A lone phenylalanine stands out from a run of aspartates and glutamates on one helix of our target, a CSN8/PSMD8/EIF3K domain-containing protein from the yeast family Phaffomycetaceae. The binder is a nanobody, numbered here straight along its chain. Nothing was made or tested in a lab, so every structure and outcome is a prediction.

Target: MSTNTLVDRPSQRPDVIDEILTSLKRYDVSVIKDLEDYLFDQYENDYSDLNSNLALLKLYELSDETSVERQDSTLKILIKGLIQFTNSDFTLYLHLLPPYIFTTTNEYTTKIQGLVSLYELLISNKFDQFLAKNKELSLVDDHSVKLIEQTFLSNKNSKFIMSEAVSEEVSVTRLSKVVGQLLQN

Starting nanobody: QVQLQESGGGLVQAGGSLRLSCAAAGRPLILYAIGWFRQAPGKEREFVGTMIWITGTTYYADSVKGRFIISRDNAKNTVYLQMNSLKPEDTAVYYCAAGHRSLSSRGRKIYWGQGTQVTVSS

Here is the predicted structure of the unmutated complex.
Amino acid sequence: MSTNTLVDRPSQRPDVIDEILTSLKRYDVSVIKDLEDYLFDQYENDYSDLNSNLALLKLYELSDETSVERQDSTLKILIKGLIQFTNSDFTLYLHLLPPYIFTTTNEYTTKIQGLVSLYELLISNKFDQFLAKNKELSLVDDHSVKLIEQTFLSNKNSKFIMSEAVSEEVSVTRLSKVVGQLLQN
Amino acid sequence: QVQLQESGGGLVQAGGSLRLSCAAAGRPLILYAIGWFRQAPGKEREFVGTMIWITGTTYYADSVKGRFIISRDNAKNTVYLQMNSLKPEDTAVYYCAAGHRSLSSRGRKIYWGQGTQVTVSS
Repeated sequence: MSTNTLVDRPSQRPDVIDEILTSLKRYDVSVIKDLEDYLFDQYENDYSDLNSNLALLKLYELSDETSVERQDSTLKILIKGLIQFTNSDFTLYLHLLPPYIFTTTNEYTTKIQGLVSLYELLISNKFDQFLAKNKELSLVDDHSVKLIEQTFLSNKNSKFIMSEAVSEEVSVTRLSKVVGQLLQN
Repeated sequence: QVQLQESGGGLVQAGGSLRLSCAAAGRPLILYAIGWFRQAPGKEREFVGTMIWITGTTYYADSVKGRFIISRDNAKNTVYLQMNSLKPEDTAVYYCAAGHRSLSSRGRKIYWGQGTQVTVSS
């Protein structure tokens, strides 16, 4: 077993989920329900598992599923990405969304667009505007907002202390183009 | 983790309307599918309807479809059951429930409210 798997694994990930993610089972649509159940556990226990959430979104893409279950999971995964807005989670999740998200206007795609607008405020260091916008949109629950605030405060302190650490420029530029198209710029 | 409290039950004449509320505390309803169930005396608890909170999608039992409407108030963390064109057979204790989206999945805990009595007189 590779030690890289242990570095990427949150301590709360059950062994059965780890077996899925480290094997060819992760490409098998039969595990969708297991990963959806695991997303619920991530919410109940206030943690995020990037690799599992990416695997679930990839399975939806491969199955071309358009179910209410896909919509429910996708919105929840994006909110997990907002809680970790200081890393690349949210933008990686957006990359796996189907094309109609960017070209269609309905109740679901409007919620996605709202979450993107909230994300843009967070990465622009505009937490007060994030709070005001979310009060208007009512997309992110109070508990998740508290977790986002904790991330915001930790990131602000980190930037102050770590001053000039070279940061890798994650594919923000490529995803900024996608986000601009989603928002109709 | 989530605590649910129903309110709004009571006595109503056949053909009348009543609105039930289900307020949640402890955890936000975004995590859950919210279901309404009812139990008449001597009968098993029966599904009435459900809502996936985050999408707003609803599904109803055939016996109430078109008469009952589930809605929500995002700011109040509250789900409603609007019951219209009530019939004596709608008489029951009504429960709200929250759980993973199927409300029956794999030994996952379902959180129940304490129930509110609805009585429809003929």

That phenylalanine is the target's Phe40. The nanobody's CDR3 meets it and the neighboring acids, CDR1 reaches across Tyr43 to Asp141, and CDR2 lies against the helix carrying Asp72, Leu75 and Lys76. Substitutions are always in the nanobody, and each variant is compared with the baseline, the best design so far.

His100Asp, in CDR3, is predicted to bind more weakly. The histidine rests on the target's Phe40 and hydrogen-bonds to Asp37. The variant has no reliable pose, but a carboxylate here would plausibly repel Asp37 and offer Phe40 little.

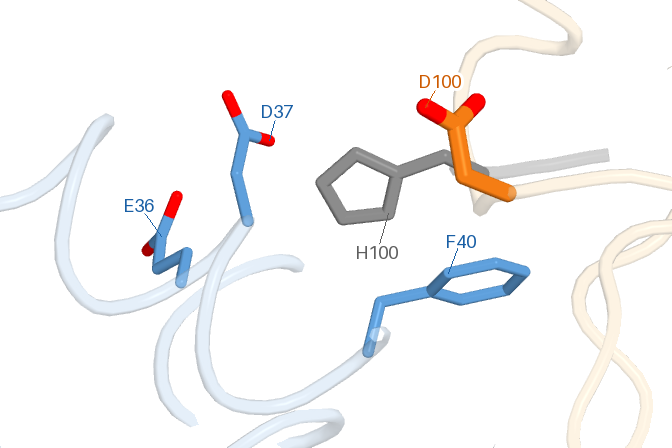
His100Asp near Glu36, Asp37 and Phe40, with the old side chain gray, the new one orange and the target's residues blue. Each close-up shows one of several predicted models, with close polar atoms joined by dashes; some don't hold up in repeat predictions, and the text doesn't count them.

Ile54Leu/Arg106His is predicted to stabilize the complex and becomes the baseline. In CDR2, leucine trades contact with the target's Asp72 for Ile79, keeping Leu75, Lys76 and a backbone hydrogen bond to Lys111. In CDR3, His106 replaces salt bridges to Asp34 and Asp37 with a hydrogen bond and packing against Asp37. Leucine's greasier surroundings may help, though either substitution could be responsible.

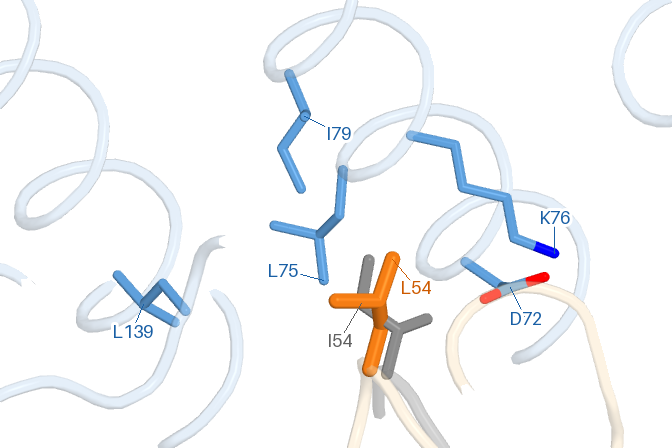
Ile54Leu with the target's Asp72, Leu75, Lys76 and Ile79.

With Leu54Phe/Ser102Gly, predicted binding is much weaker, and no trustworthy pose emerges. The ring may be too bulky for leucine's place beside the target's Leu75 and Ile79. Ser102 has no lasting target contact, but glycine could loosen CDR3.

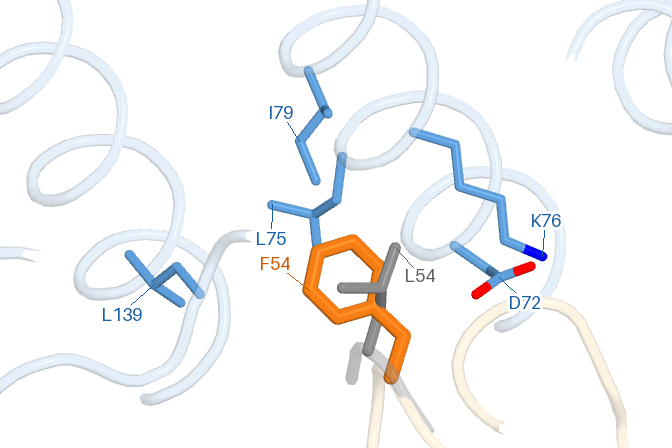
Leu54Phe with the target's Leu75, Lys76 and Ile79.

Ile30Phe/Ser104Pro leaves predicted binding essentially unchanged, so the baseline stays. In CDR1, phenylalanine keeps isoleucine's contact with the target's Asp141 and adds Tyr43 and Lys76, while neither residue at 104 steadily touches the target. Extra contact need not bring a gain.

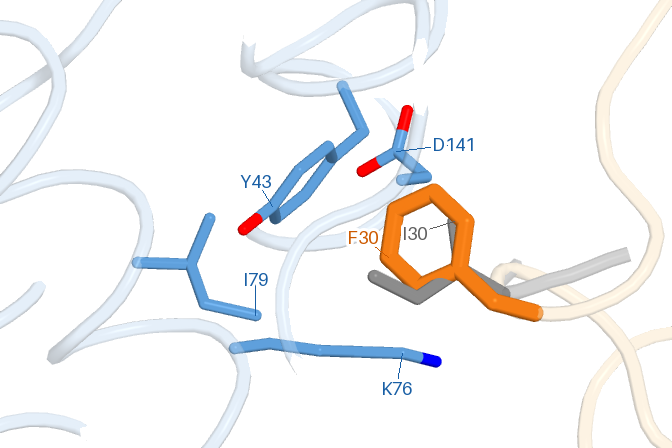
Ile30Phe with the target's Tyr43, Lys76 and Asp141.

Tyr32Leu/Tyr59Met is predicted to destabilize the complex. Tyr32 lies against the target's Phe40, whereas Tyr59, in CDR2, only grazes Val68. Losing the aromatic pairing could matter, but the variant's pose is too uncertain to tell.

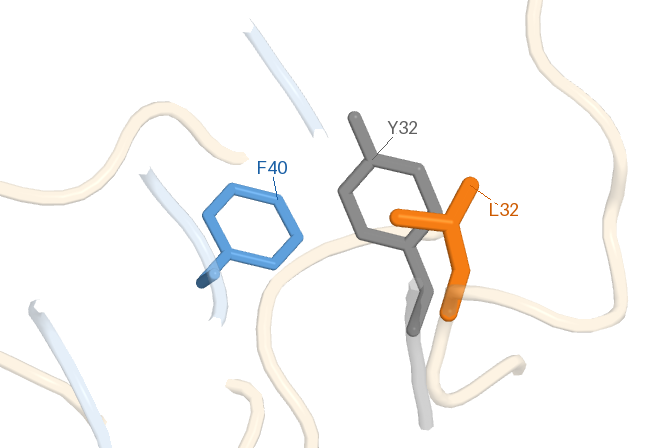
Tyr32Leu beside the target's Phe40.

Leu31Pro is predicted to bind much more tightly and is carried forward. Leucine's side chain reaches the target's Tyr43; proline touches both Tyr43 and Phe40, and its backbone hydrogen-bonds to Lys76. The nanobody's Ile30 also gains Tyr43, and His100 and Arg108 settle against Asp37. Proline's compact ring probably suits this aromatic patch while stiffening CDR1 in a useful shape.

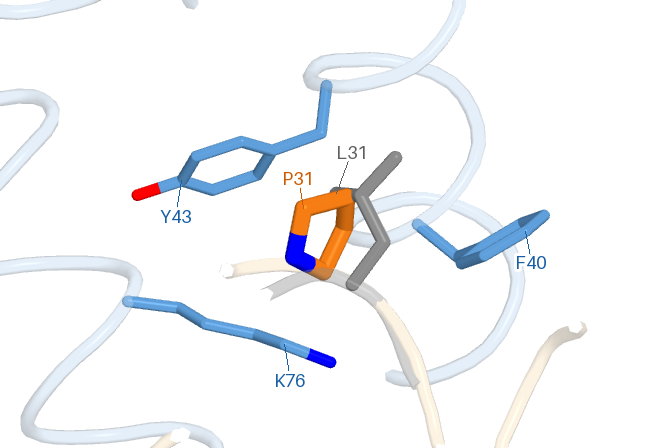
Leu31Pro with the target's Phe40, Tyr43 and Lys76.

Thr55Val/Thr57Val makes no appreciable difference to predicted binding and is set aside. Position 55 still sits against the target's Gln71 and Asp72, and 57 against Val68. Valine is shaped like threonine, so the two hydroxyls appear dispensable.

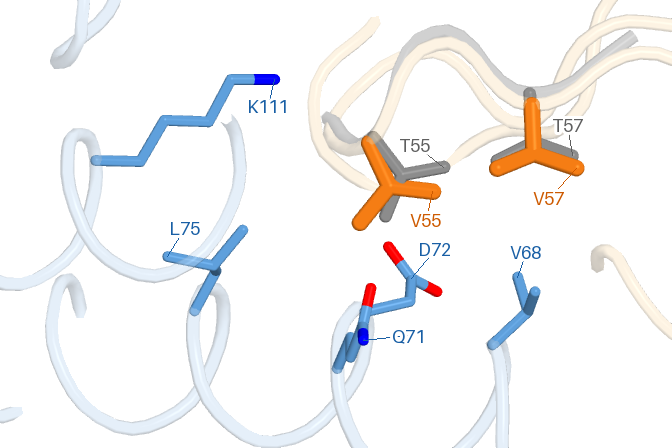
Thr55Val/Thr57Val with the target's Val68, Gln71 and Asp72.

Tyr32Met/Leu54Ile is predicted to destabilize the complex severely. In this baseline, Tyr32 presses on the target's Phe40 and Glu44 and hydrogen-bonds to the latter; methionine merely brushes both. Isoleucine swaps Ile79 for Asp72 again, and CDR3 loses hydrogen bonds to Ser73 and Asp37. Both substitutions may contribute.

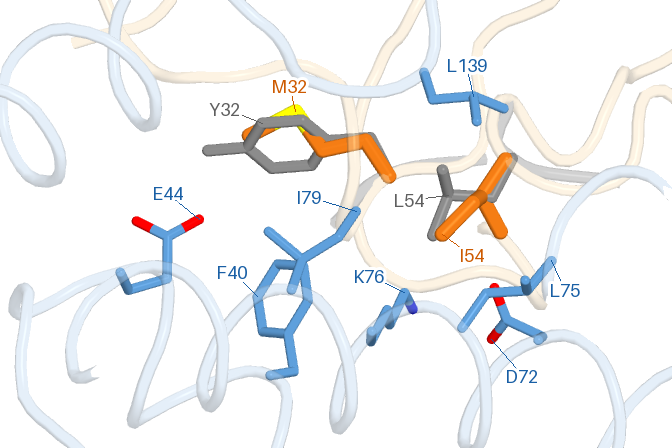
Tyr32Met/Leu54Ile with the target's Phe40, Glu44, Asp72 and Ile79.

For Tyr32Arg/Arg101Gly, the prediction is far weaker binding, without a dependable pose. Besides replacing the tyrosine ring, it removes a CDR3 arginine that forms salt bridges with the target's Glu36 and Asp72, lies along Glu69 and hydrogen-bonds to Ser73. Positive charge at 32 apparently cannot compensate.

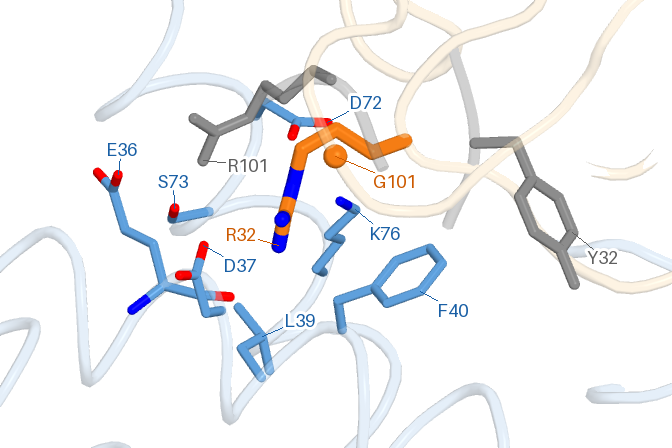
Tyr32Arg/Arg101Gly laid onto the baseline's pose, with the target's Glu36, Phe40, Asp72 and Ser73.

Pro31Gln/Arg101Tyr is also predicted to bind much more weakly. Glutamine keeps the target's Tyr43 and Lys76 but loses Phe40. Tyrosine fills the space among Glu36, Glu69 and Asp72 and still hydrogen-bonds to Ser73, yet being neutral, it forms neither salt bridge. Either loss could account for the drop.

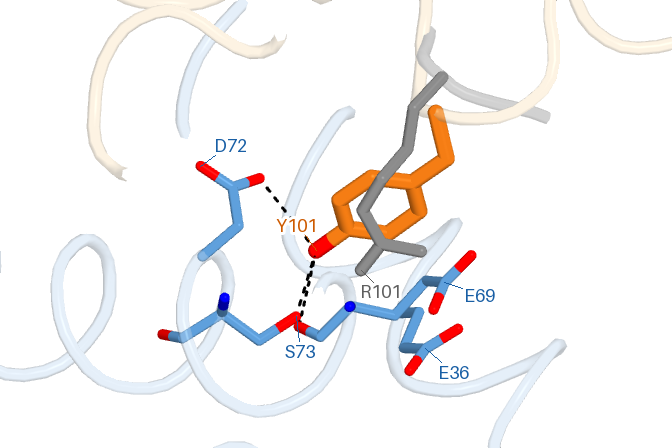
Arg101Tyr with the target's Glu36, Glu69, Asp72 and Ser73.

Pro31Leu/Leu54Ile restores two starting residues and is predicted to destabilize the complex greatly. Position 31 gives up the target's Phe40, position 54 gives up Ile79, and the nanobody's Arg108 loses its salt bridge to Asp37. This fits the earlier benefit of proline alone, though isoleucine may add to the cost.

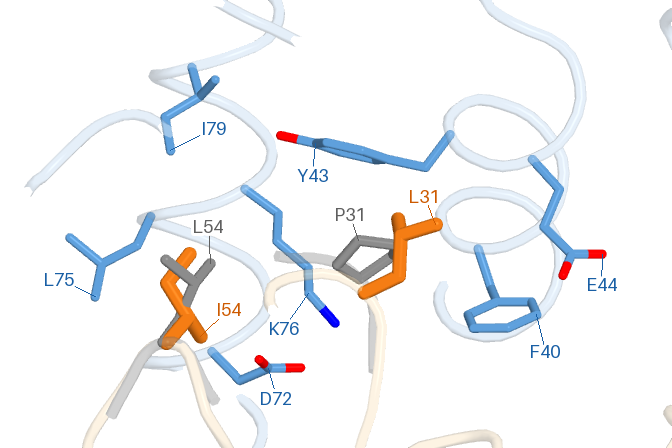
Pro31Leu/Leu54Ile with the target's Phe40, Tyr43, Asp72 and Ile79.

Pro28Thr/Thr55Val is predicted to bind more tightly, making it the new baseline. In CDR1, Pro28 simply rests against the target's Asp141 and His143; threonine keeps His143 and hydrogen-bonds to Asp141. Val55 retains Gln71 and Asp72. The new hydrogen bond is a plausible explanation, although neither substitution is tried alone.

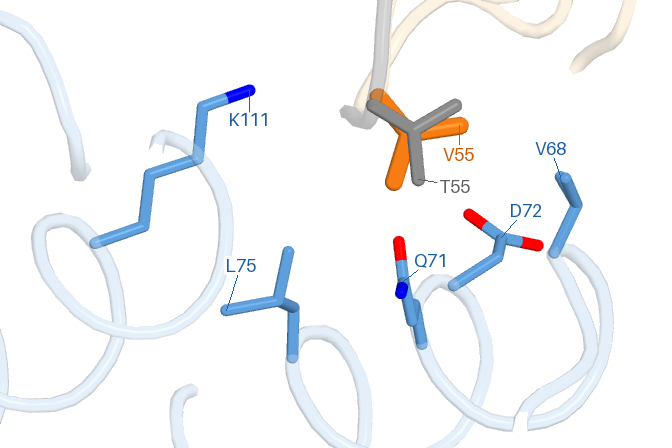
Thr55Val with the target's Gln71 and Asp72.

Arg101Lys/Ser104Tyr sharply destabilizes the predicted complex. Lysine preserves the charge but pairs with the target's Asp37, abandoning Glu36, Glu69, Asp72 and Ser73, while the nanobody's Arg108 loses its own hold on Asp37. Tyr104 drops a hydrogen bond that serine makes to Lys33 in this baseline. Arginine's broad guanidinium group may span partners that a single amine cannot.

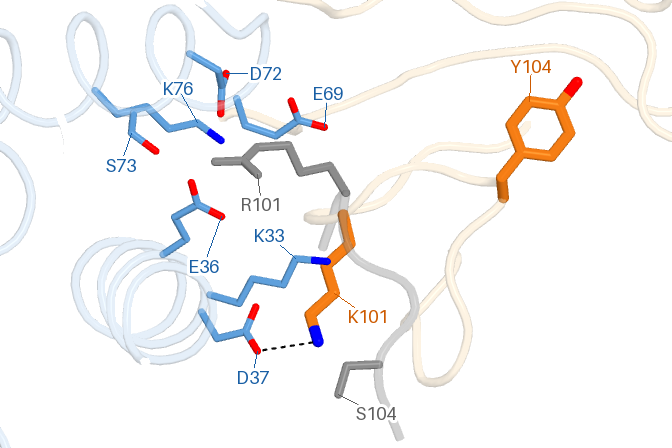
Arg101Lys/Ser104Tyr with the target's Lys33, Glu36, Asp37 and Asp72.

Ile30Arg/Val55Ser is expected to bind far more weakly and yields no convincing pose. Ile30 now nestles among the target's Tyr43, Ile79 and Asp141. Isoleucine and phenylalanine are both tolerated there, so a charged side chain near Lys76 may be unwelcome. Serine also offers Gln71 and Asp72 less surface than valine or threonine.

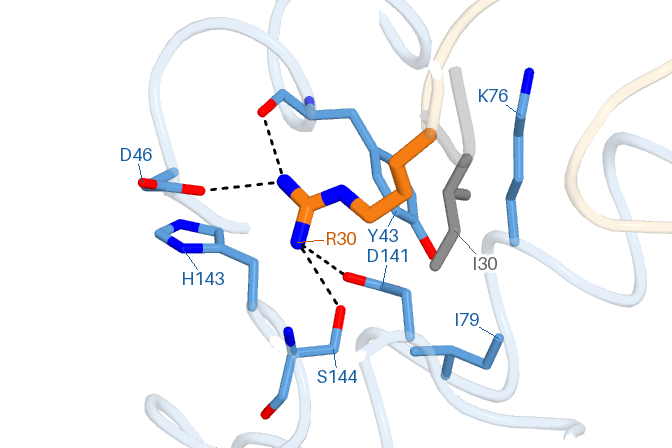
Ile30Arg with the target's Tyr43, Lys76, Ile79 and Asp141.

Much weaker binding is predicted for Thr28Phe/Tyr32Glu. Phenylalanine touches the target's Asp141 but cannot hydrogen-bond to it, and loses His143. Glutamate stays on Phe40 and forms a salt bridge with Lys76, but it leaves Glu44 and approaches the like-charged Asp72. The nanobody's Pro31 loses both Tyr43 and Lys76, suggesting that CDR1 has been displaced.

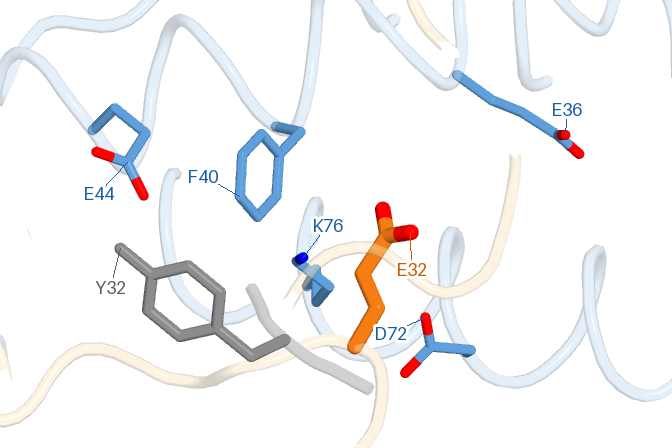
Tyr32Glu with the target's Phe40, Glu44, Asp72 and Lys76.

Ile52Arg/His106Gly is predicted to destabilize the complex substantially. Where Ile52 in CDR2 leans on the target's Asp72, arginine touches Val68 and forms salt bridges with Glu69 and Asp72. But the nanobody's Arg101 loses Glu69, Asp72 and Ser73 and turns to Asp37, as though the two arginines compete. Gly106 sheds only faint contacts with Lys33 and Asp37, though it may also make CDR3 floppier.

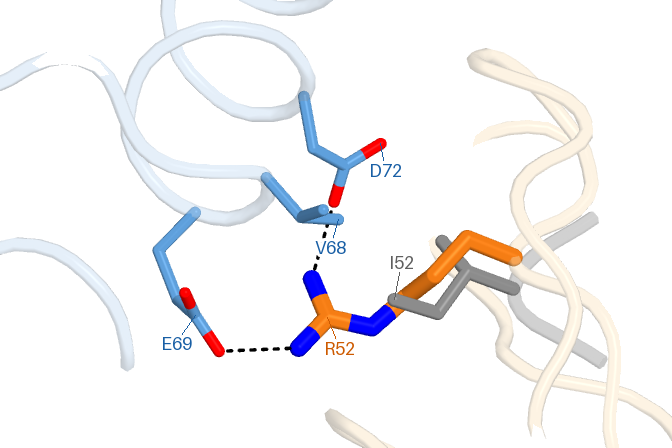
Ile52Arg with the target's Val68, Glu69 and Asp72.

The best design overall carries Pro28Thr/Leu31Pro/Ile54Leu/Thr55Val/Arg106His. It is predicted to bind much more tightly than the starting nanobody, with a confidently modelled interface.

Final nanobody: QVQLQESGGGLVQAGGSLRLSCAAAGRTLIPYAIGWFRQAPGKEREFVGTMIWLVGTTYYADSVKGRFIISRDNAKNTVYLQMNSLKPEDTAVYYCAAGHRSLSSHGRKIYWGQGTQVTVSS

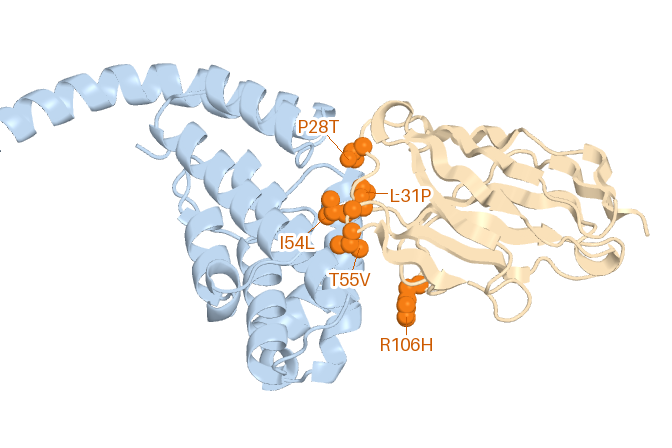
The final complex, with the target pale blue, the nanobody pale orange and side chains that differ from the start as orange spheres.

The predictions favor a binder that surrounds the target's Phe40 and Tyr43 with rings. Proline at nanobody position 31 has the clearest support, joined by tyrosine at 32, which also hydrogen-bonds to Glu44, and histidine at 100. Arginine at 101 links Glu36 to Asp72, while the untested Arg108 and Arg27 pair with Asp37, Asp41 and Asp46. Evidence from paired substitutions points to a hydrophobic residue at 30, leucine at 54 beside Leu75, a small hydrogen-bond donor at 28 facing Asp141, and either valine or threonine at 55 and 57.

They disfavor an acid at 100 and, less directly, replacing Tyr32 or Arg101, putting an aromatic ring at 54, or adding arginine at 30 or 52. Even on this acidic surface, a new salt bridge looks like a poor trade when it disturbs contacts already in place.